# Substitutions in a minibinder against a Flavobacteriales tRNA-binding protein

The target was a tRNA-binding protein from Flavobacteriales, possibly a single domain of it.

Target sequence: MLDNSLLNELDIRIGTIISVNKFPEARNPSYKLKINFGKYGILKSSAQITKLYKLENLINKQIIAVINIGSRKIANYNSECLILGAVDKESVFLLKPQEKALNGERVF

Starting binder: MKVLFEFADPGDYLIEIPKKKGDVAIVIISFEDDPAGRLVEAEGEDLKKLKKLFKKYKKTKDKKEKEKIKKEILALLEKAEEEQRN

Predicted structure:
Amino acid sequence: MLDNSLLNELDIRIGTIISVNKFPEARNPSYKLKINFGKYGILKSSAQITKLYKLENLINKQIIAVINIGSRKIANYNSECLILGAVDKESVFLLKPQEKALNGERVF
Amino acid sequence: MKVLFEFADPGDYLIEIPKKKGDVAIVIISFEDDPAGRLVEAEGEDLKKLKKLFKKYKKTKDKKEKEKIKKEILALLEKAEEEQRN
Repeated sequence: MLDNSLLNELDIRIGTIISVNKFPEARNPSYKLKINFGKYGILKSSAQITKLYKLENLINKQIIAVINIGSRKIANYNSECLILGAVDKESVFLLKPQEKALNGERVF
Repeated sequence: MKVLFEFADPGDYLIEIPKKKGDVAIVIISFEDDPAGRLVEAEGEDLKKLKKLFKKYKKTKDKKEKEKIKKEILALLEKAEEEQRN
């Protein structure tokens, strides 16, 4: 049985994608994203989500991400949060709240 | 060792978030050529082994040896997932 203290260690929040750009410097097809987490700020991320999602259809869509893990440099981009998704071998399926939520609302 | 989540953030990295008690940590591990990383809870010798292997992976420059180390890490994660399912 998993210990629920994992959920206490991760700061998982709802955010809205406000910027999407192609990421040609990445080794695999990816987007560079900026995500609005309300009072927790605007954070950058990158994700290999180009197969299922067109750039223009991502703007203003909500996602779920971990925001308390610092930054990582991916090619020439600092990724500041982890976008959660369901993954099969070649596709990444983004997660969202069933109803639109406030940016920054916590996921437990 | 328990595998908890998958995520979609490309990159070659391991992030350790130590829990306050003991030698338990949350480990976030990803390979740039895989579409999914894994978020795991690890402790003791499993945690040490995972960190040691990933450090070796990052330092290794020979592509064949680097891929071999990656496969060893992935095998540990897959074994843990199978054991969780009973």

All structures and outcomes below were predicted by computation, and none was measured.

## 1. E6D and I26H

Together, E6D and I26H left predicted affinity about level with the starting design, the initial baseline. Binder E6, in strand 1, had only grazed target L84, G85 and V87, while I26, in strand 3, lay against target L6 and E9. The variant could not be placed confidently, so the contacts of the shorter acid and the more polar histidine remained unknown.

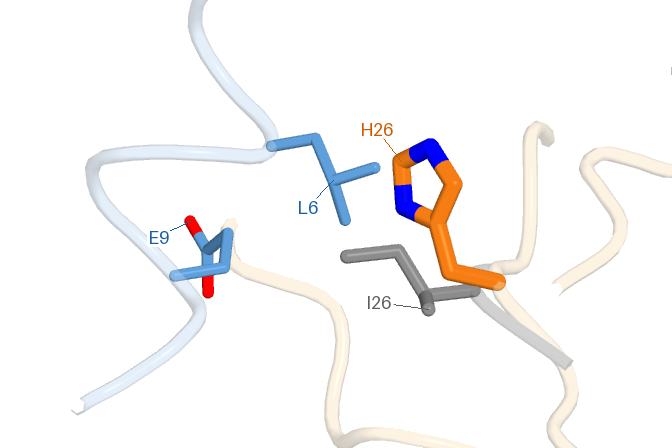
I26H near target L6 and E9, with the old side chain gray, the new one orange and target residues blue. Throughout, dashed lines are the polar contacts of just the one model drawn; the description keeps to bonds found in a majority of the models.

## 2. P10L

P10L neither strengthened nor weakened predicted binding. In the loop after strand 1, the binder's proline had touched target A47 and Q48, whereas leucine reached only Q48. Binder A8 lost its backbone hydrogen bond to target I83, and binder K19 gained contact with target L6, changes that may have offset each other.

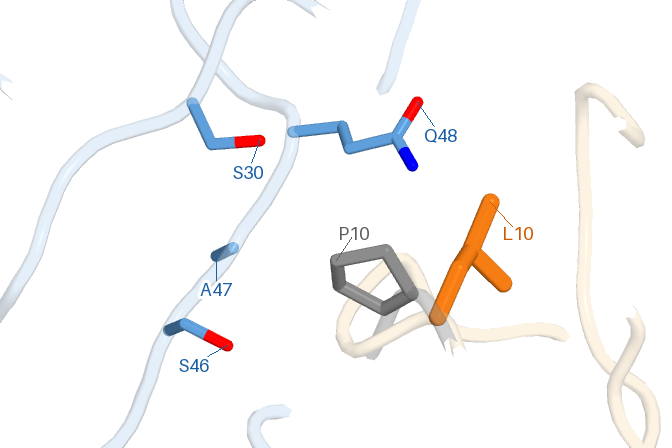
P10L beside target S30, S46, A47 and Q48.

## 3. F5Y

The F5Y variant performed much like the baseline in silico. Binder F5, in strand 1, had rested against target L10. Tyrosine adds a hydroxyl to the same ring, but the modelled pose was too uncertain to show where that group lay.

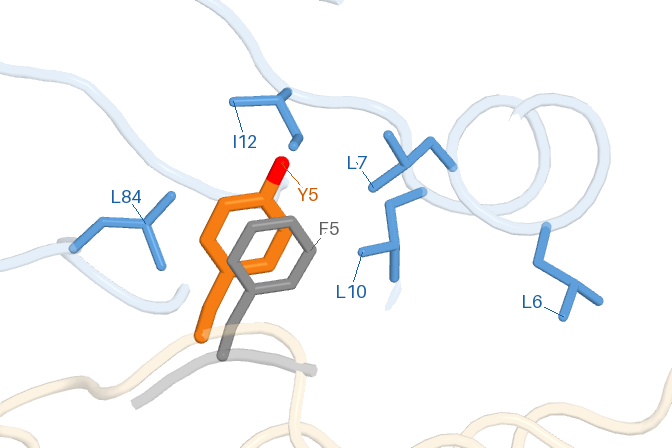
F5Y with target L6, L7, L10, I12 and L84.

## 4. E6Y

E6Y raised predicted affinity and became the new baseline. Where the binder's glutamate had made only glancing contact, tyrosine lay against target V87 and formed a backbone-to-backbone hydrogen bond with target G85. An aromatic ring covers valine better than a carboxylate does, and it may have helped strand 1 settle against the target backbone. The pose also shifted, bringing binder A8 against target I83 and drawing binder L4 away from target L2 and L6.

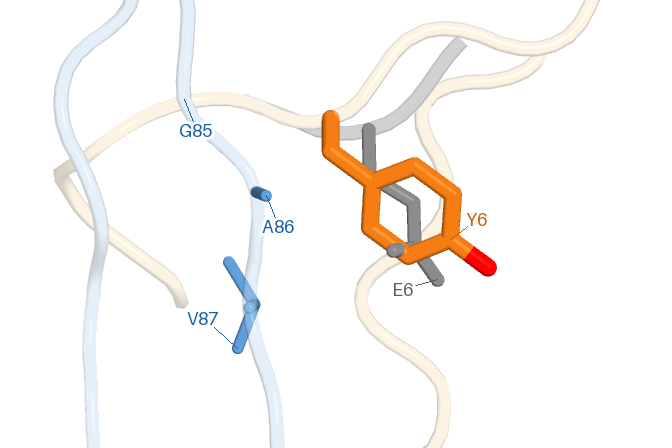
E6Y alongside target G85, A86 and V87.

## 5. Q84W

With Q84W, predicted affinity was essentially unchanged. Binder Q84, in helix 2, had no consistent partner, and tryptophan reached target L2. In the shifted pose, binder D12 formed a salt bridge with target R27, but binder V3 and A8 parted from target L7 and I83, respectively. The large ring seemed to redistribute contacts without net benefit.

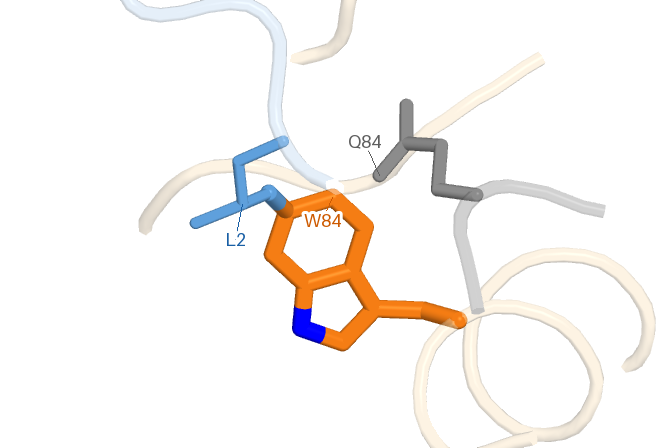
Q84W near target L2, with the old binder laid onto the new pose.

## 6. V3F

V3F gave a predicted binder comparable to the baseline. Early in strand 1, the binder's valine had touched target L7, and phenylalanine extended this to target L6. Binder Y13 also met target R72. Although an aromatic ring suits these leucines chemically, the added coverage brought no evident advantage.

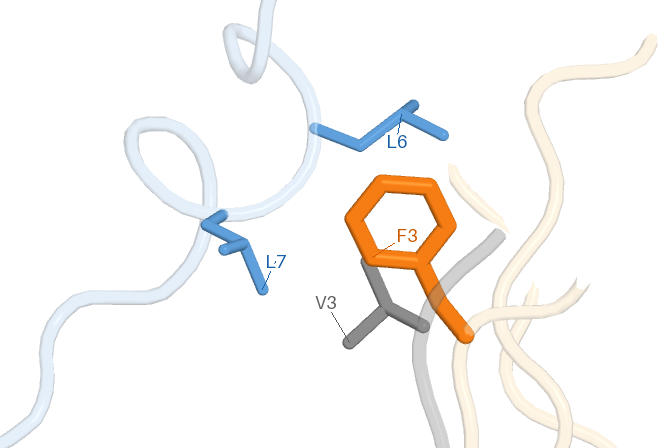
V3F against target L6 and L7.

## 7. K2R

K2R had no appreciable effect on predicted binding. Binder K2, at the start of strand 1, lacked a stable contact, whereas arginine kept the positive charge and lay against target L2. Binder V3 and F5 left target L7, and binder L39 left target L6, which may have cancelled any gain.

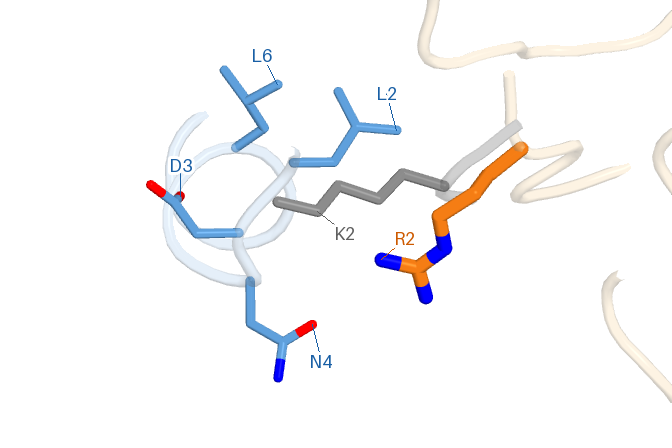
K2R near target L2, D3, N4 and L6.

## 8. F7W and K19L

The combination of F7W and K19L was predicted to weaken binding. In binder strand 1, tryptophan kept the phenylalanine's contacts with target L82 and L84 and added V66. Leucine at loop position 19 still touched target E9 but could not retain the lysine's salt bridge. The pose shifted, and binder Y6 lost both its hydrogen bond to target G85 and its contact with V87. Either the bulkier ring or the missing charge could have been responsible.

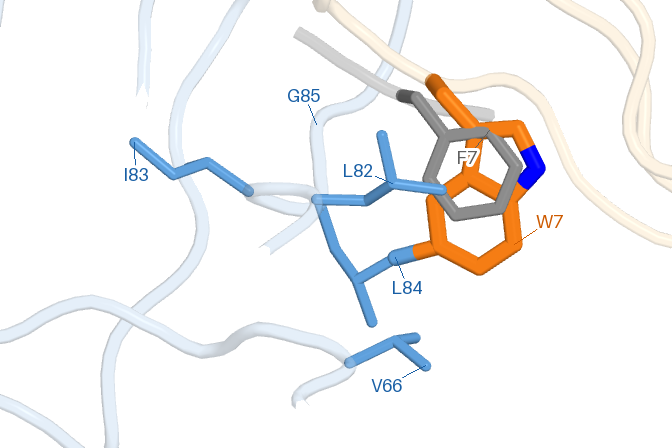
F7W with target V66, L82, I83, L84 and G85.

## 9. F5L

F5L produced a better predicted binder and was carried forward with E6Y. The phenylalanine in binder strand 1 had contacted target L7 and L10, yet leucine only brushed L10, so the contacts did not explain the gain. Since tyrosine had made no difference here, a smaller, nonaromatic side chain may simply have been easier to accommodate.

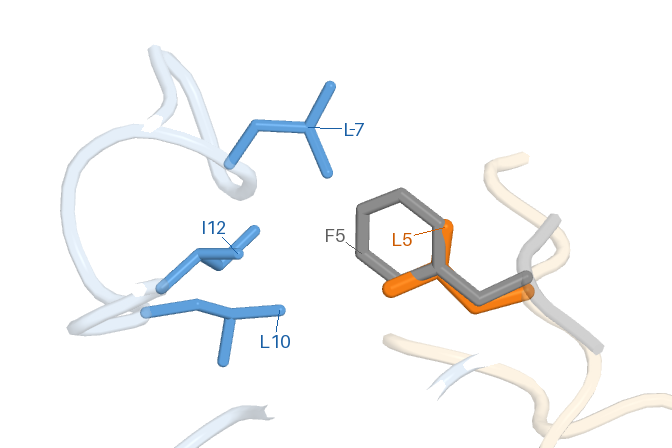
F5L beside target L7, L10 and I12.

## 10. D9S

Predicted affinity was lower with D9S. In the loop after strand 1, the binder's aspartate had hydrogen-bonded to target S46 and Q48 and rested against S46 and A47. Serine made only a hydrogen bond to the S46 backbone. In this baseline, the shorter, uncharged side chain apparently could not replace the aspartate's polar network.

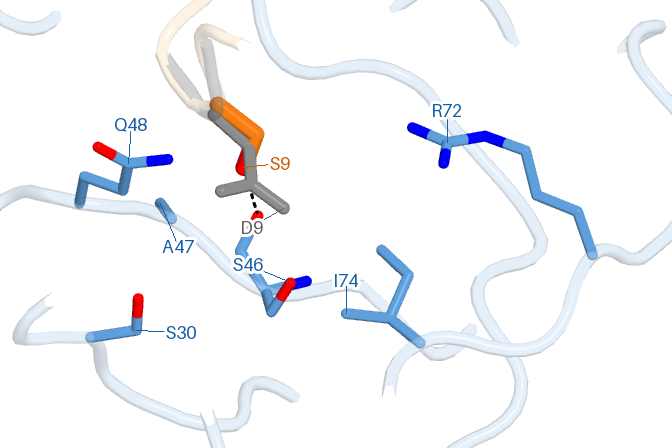
D9S with target S30, S46, A47, Q48, R72 and I74.

## 11. F7L and I26L

The variant carrying F7L and I26L underperformed in silico. At binder position 7, leucine kept target L82 but lost L84, while at position 26 it added target L10 to the existing L6 and E9 contacts. Binder Y6 also separated from target V87. Reduced coverage of the hydrophobic L82 and L84 patch was a plausible cause, although neither substitution was tested alone.

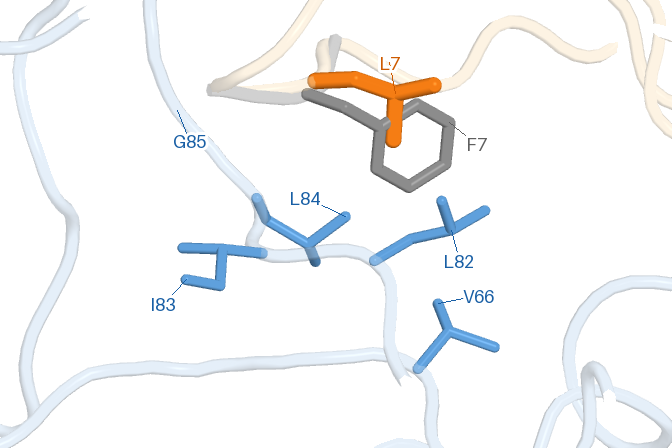
F7L with target V66, L82, I83, L84 and G85.

## 12. D9S and I28A

Paired with I28A, D9S outperformed the baseline in silico, and both substitutions were retained. Binder S9 replaced the aspartate's contacts with a backbone-to-backbone hydrogen bond to target Q48. In strand 3, binder I28 had skimmed target L10 and L82, and alanine skimmed only L82. The pose shifted, bringing binder L5, Y13 and I17 against target L84, I74 and L10, respectively, while binder A8 lost its backbone bond to Q48.

Because D9S alone had lowered predicted affinity from the same baseline, I28A evidently made the difference, independently or together with serine. Removing bulk may have let the binder's strands seat differently.

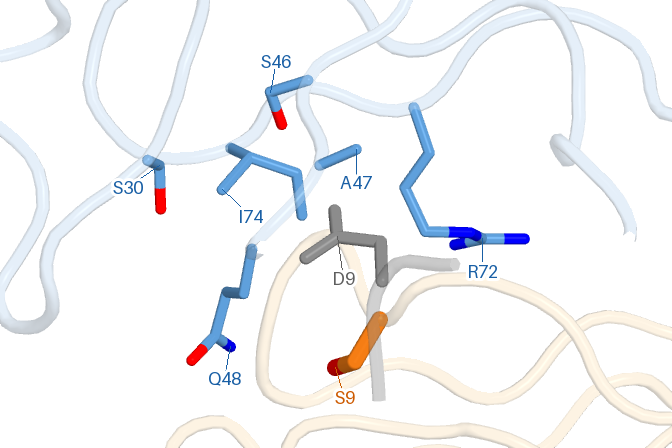
D9S among target S30, S46, A47, Q48, R72 and I74.

## 13. A8T and D12L

A8T with D12L made a far poorer predicted binder. Binder A8, in strand 1, had formed a backbone hydrogen bond with target I83, and loop residue D12 had lightly touched target R27 and I74. No reliable pose emerged. Branched threonine might have crowded the backbone pairing, or removing an acid near R27 might have been costly.

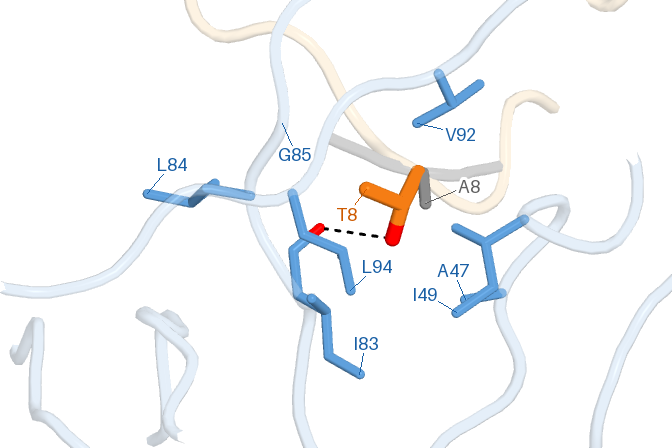
A8T with target A47, I49, I83, L84, G85, V92 and L94.

## 14. F7V and A8Y

Predicted affinity fell sharply with F7V and A8Y. These neighbours in binder strand 1 had supplied the ring covering target L82 and L84 and the backbone bond to target I83. The variant's placement was uncertain, but valine offers much less hydrophobic reach than phenylalanine, and tyrosine needs far more room than alanine. Either could have unseated the strand.

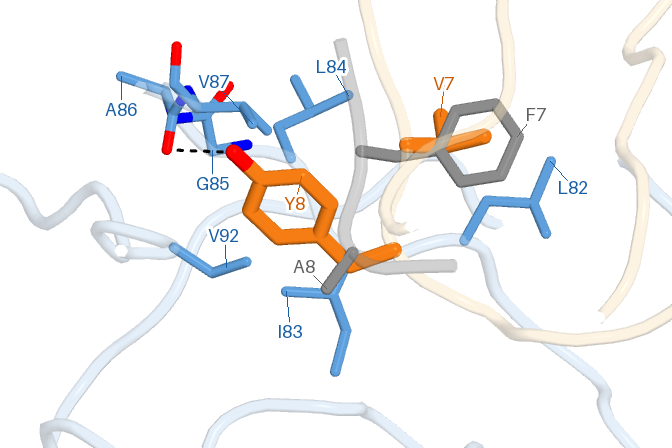
A8Y and F7V with target L82, I83, L84, G85, A86, V87 and V92.

## 15. A8Q and I26V

A8Q and I26V together were predicted to weaken binding greatly. Binder Q8 kept the backbone bond to target I83, touched target A47, Q48 and V92, and hydrogen-bonded to the Q48 backbone, while binder S9 lost its own bond to Q48. Binder V26 preserved the isoleucine's contacts with target L6 and L10. Glutamine may have displaced the adjacent loop, although the shorter valine could also have contributed.

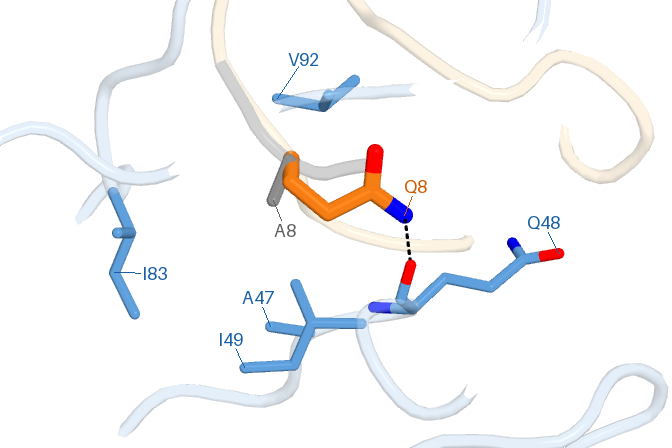
A8Q among target A47, Q48, I49, I83 and V92.

## 16. I17V

I17V alone gave a much lower predicted affinity. In strand 2, the binder's isoleucine had nestled against target L10 and I69, whereas valine only grazed these and target E9 and N68. Valine is just one carbon smaller, suggesting that this hydrophobic site depended on a close fit.

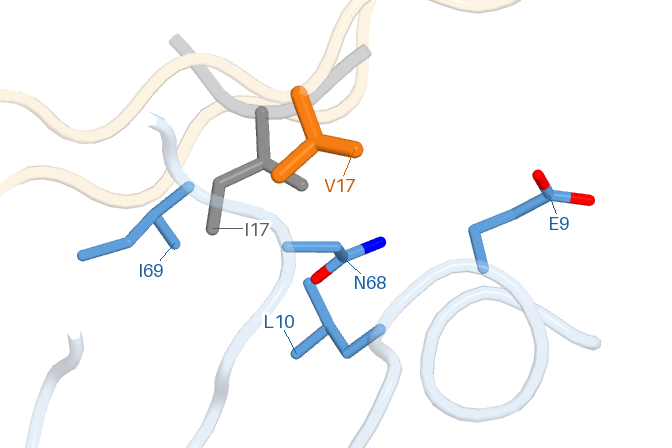
I17V with target E9, L10, N68 and I69.

## 17. L5F and L39F

The L5F and L39F variant was a poorer predicted binder. Restoring phenylalanine at binder position 5 exchanged target L84 for L7, L10 and I12. In strand 4, binder F39 pressed against target L10, V66, L82 and L84, which leucine had only brushed. However, binder Y13 lost target R72 and binder I17 lost target I69. The added bulk may have pushed strand 2 away, though the substitutions' separate effects were unresolved.

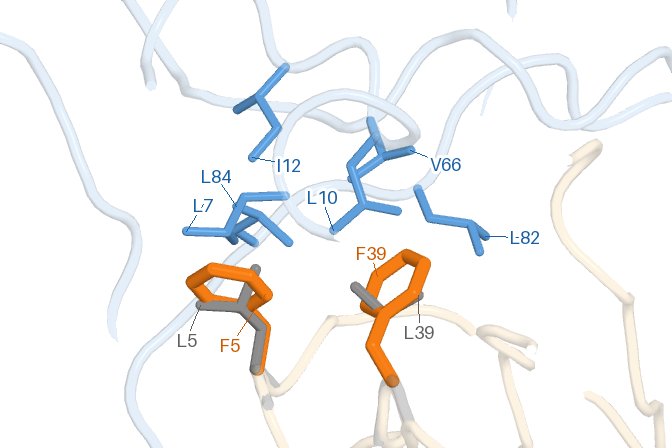
L39F and L5F with target L7, L10, I12, V66, L82 and L84.

## 18. L4M

L4M roughly matched the baseline in predicted affinity, and the baseline stood. Binder L4, in strand 1, had no persistent partner, while the more flexible methionine reached target L7. Binder I15 meanwhile lost contact with target R72, possibly offsetting that addition.

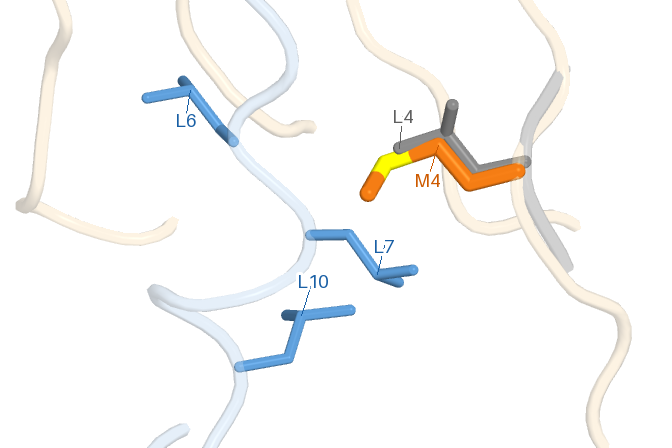
L4M near target L6, L7 and L10.

## 19. A36R

A36R underperformed by a wide margin in silico. In binder strand 4, arginine touched target V87 as alanine had. However, binder Y6 lost V87, binder L5 lost target L84, and binder S9 lost its backbone bond to target Q48. The long, charged side chain probably competed with Y6 for this nonpolar surface and disturbed strand 1.

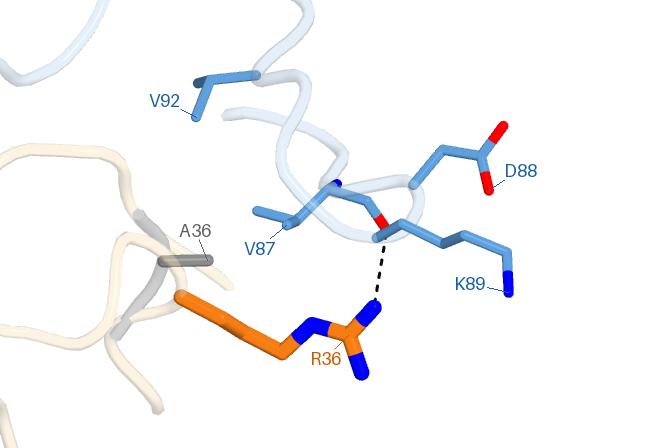
A36R beside target V87, D88, K89 and V92.

## Final design and interface requirements

The best design was variant 12, which carried F5L, E6Y, D9S and I28A. It was a far better predicted binder than the starting design, and its interface was modelled with confidence.

Final binder: MKVLLYFASPGDYLIEIPKKKGDVAIVAISFEDDPAGRLVEAEGEDLKKLKKLFKKYKKTKDKKEKEKIKKEILALLEKAEEEQRN

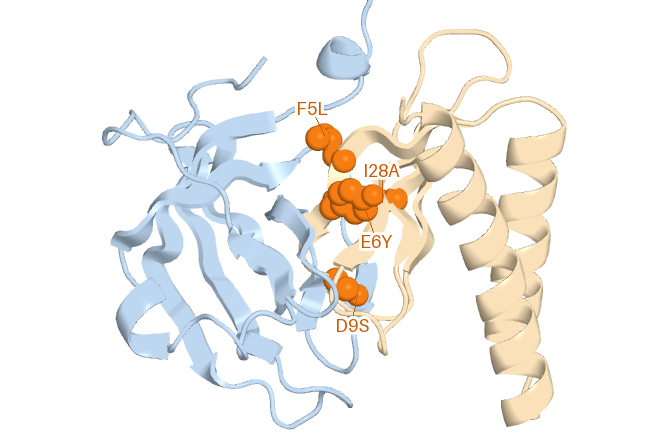
The final complex, with the target pale blue, the binder pale orange and side chains that differ from the start as orange spheres.

The predictions favored an interface built around binder strand 1 and the following loop, with backbone hydrogen bonds from Y6, A8 and S9 to target G85, I83 and Q48, respectively. Binder position 5 suited leucine better than phenylalanine, and position 6 suited tyrosine, which covered target V87. Phenylalanine at position 7, over target L82 and L84, and alanine at position 8 were best retained, although every unfavorable replacement there came with a second substitution.

Elsewhere on the binder, the predictions favored the full isoleucine at position 17, against target L10 and I69, and a small residue at position 36, beside V87. Serine at position 9 was favored only alongside alanine at position 28. Binder Y13 and I15 lay against target R72, I26 covered target L6 and L10, and E32 and D33 supplied polar contacts to target R27 and N28, though none of these was substituted alone.

The computed results argued against shortening binder I17, placing arginine at position 36 and, less certainly, enlarging A8 or resizing F7. Extra contacts with the target's N-terminal leucines from binder positions 2, 3, 4 and 84 offered no predicted benefit. Overall, the models favored closely fitted hydrophobic side chains that left the backbone pairing intact.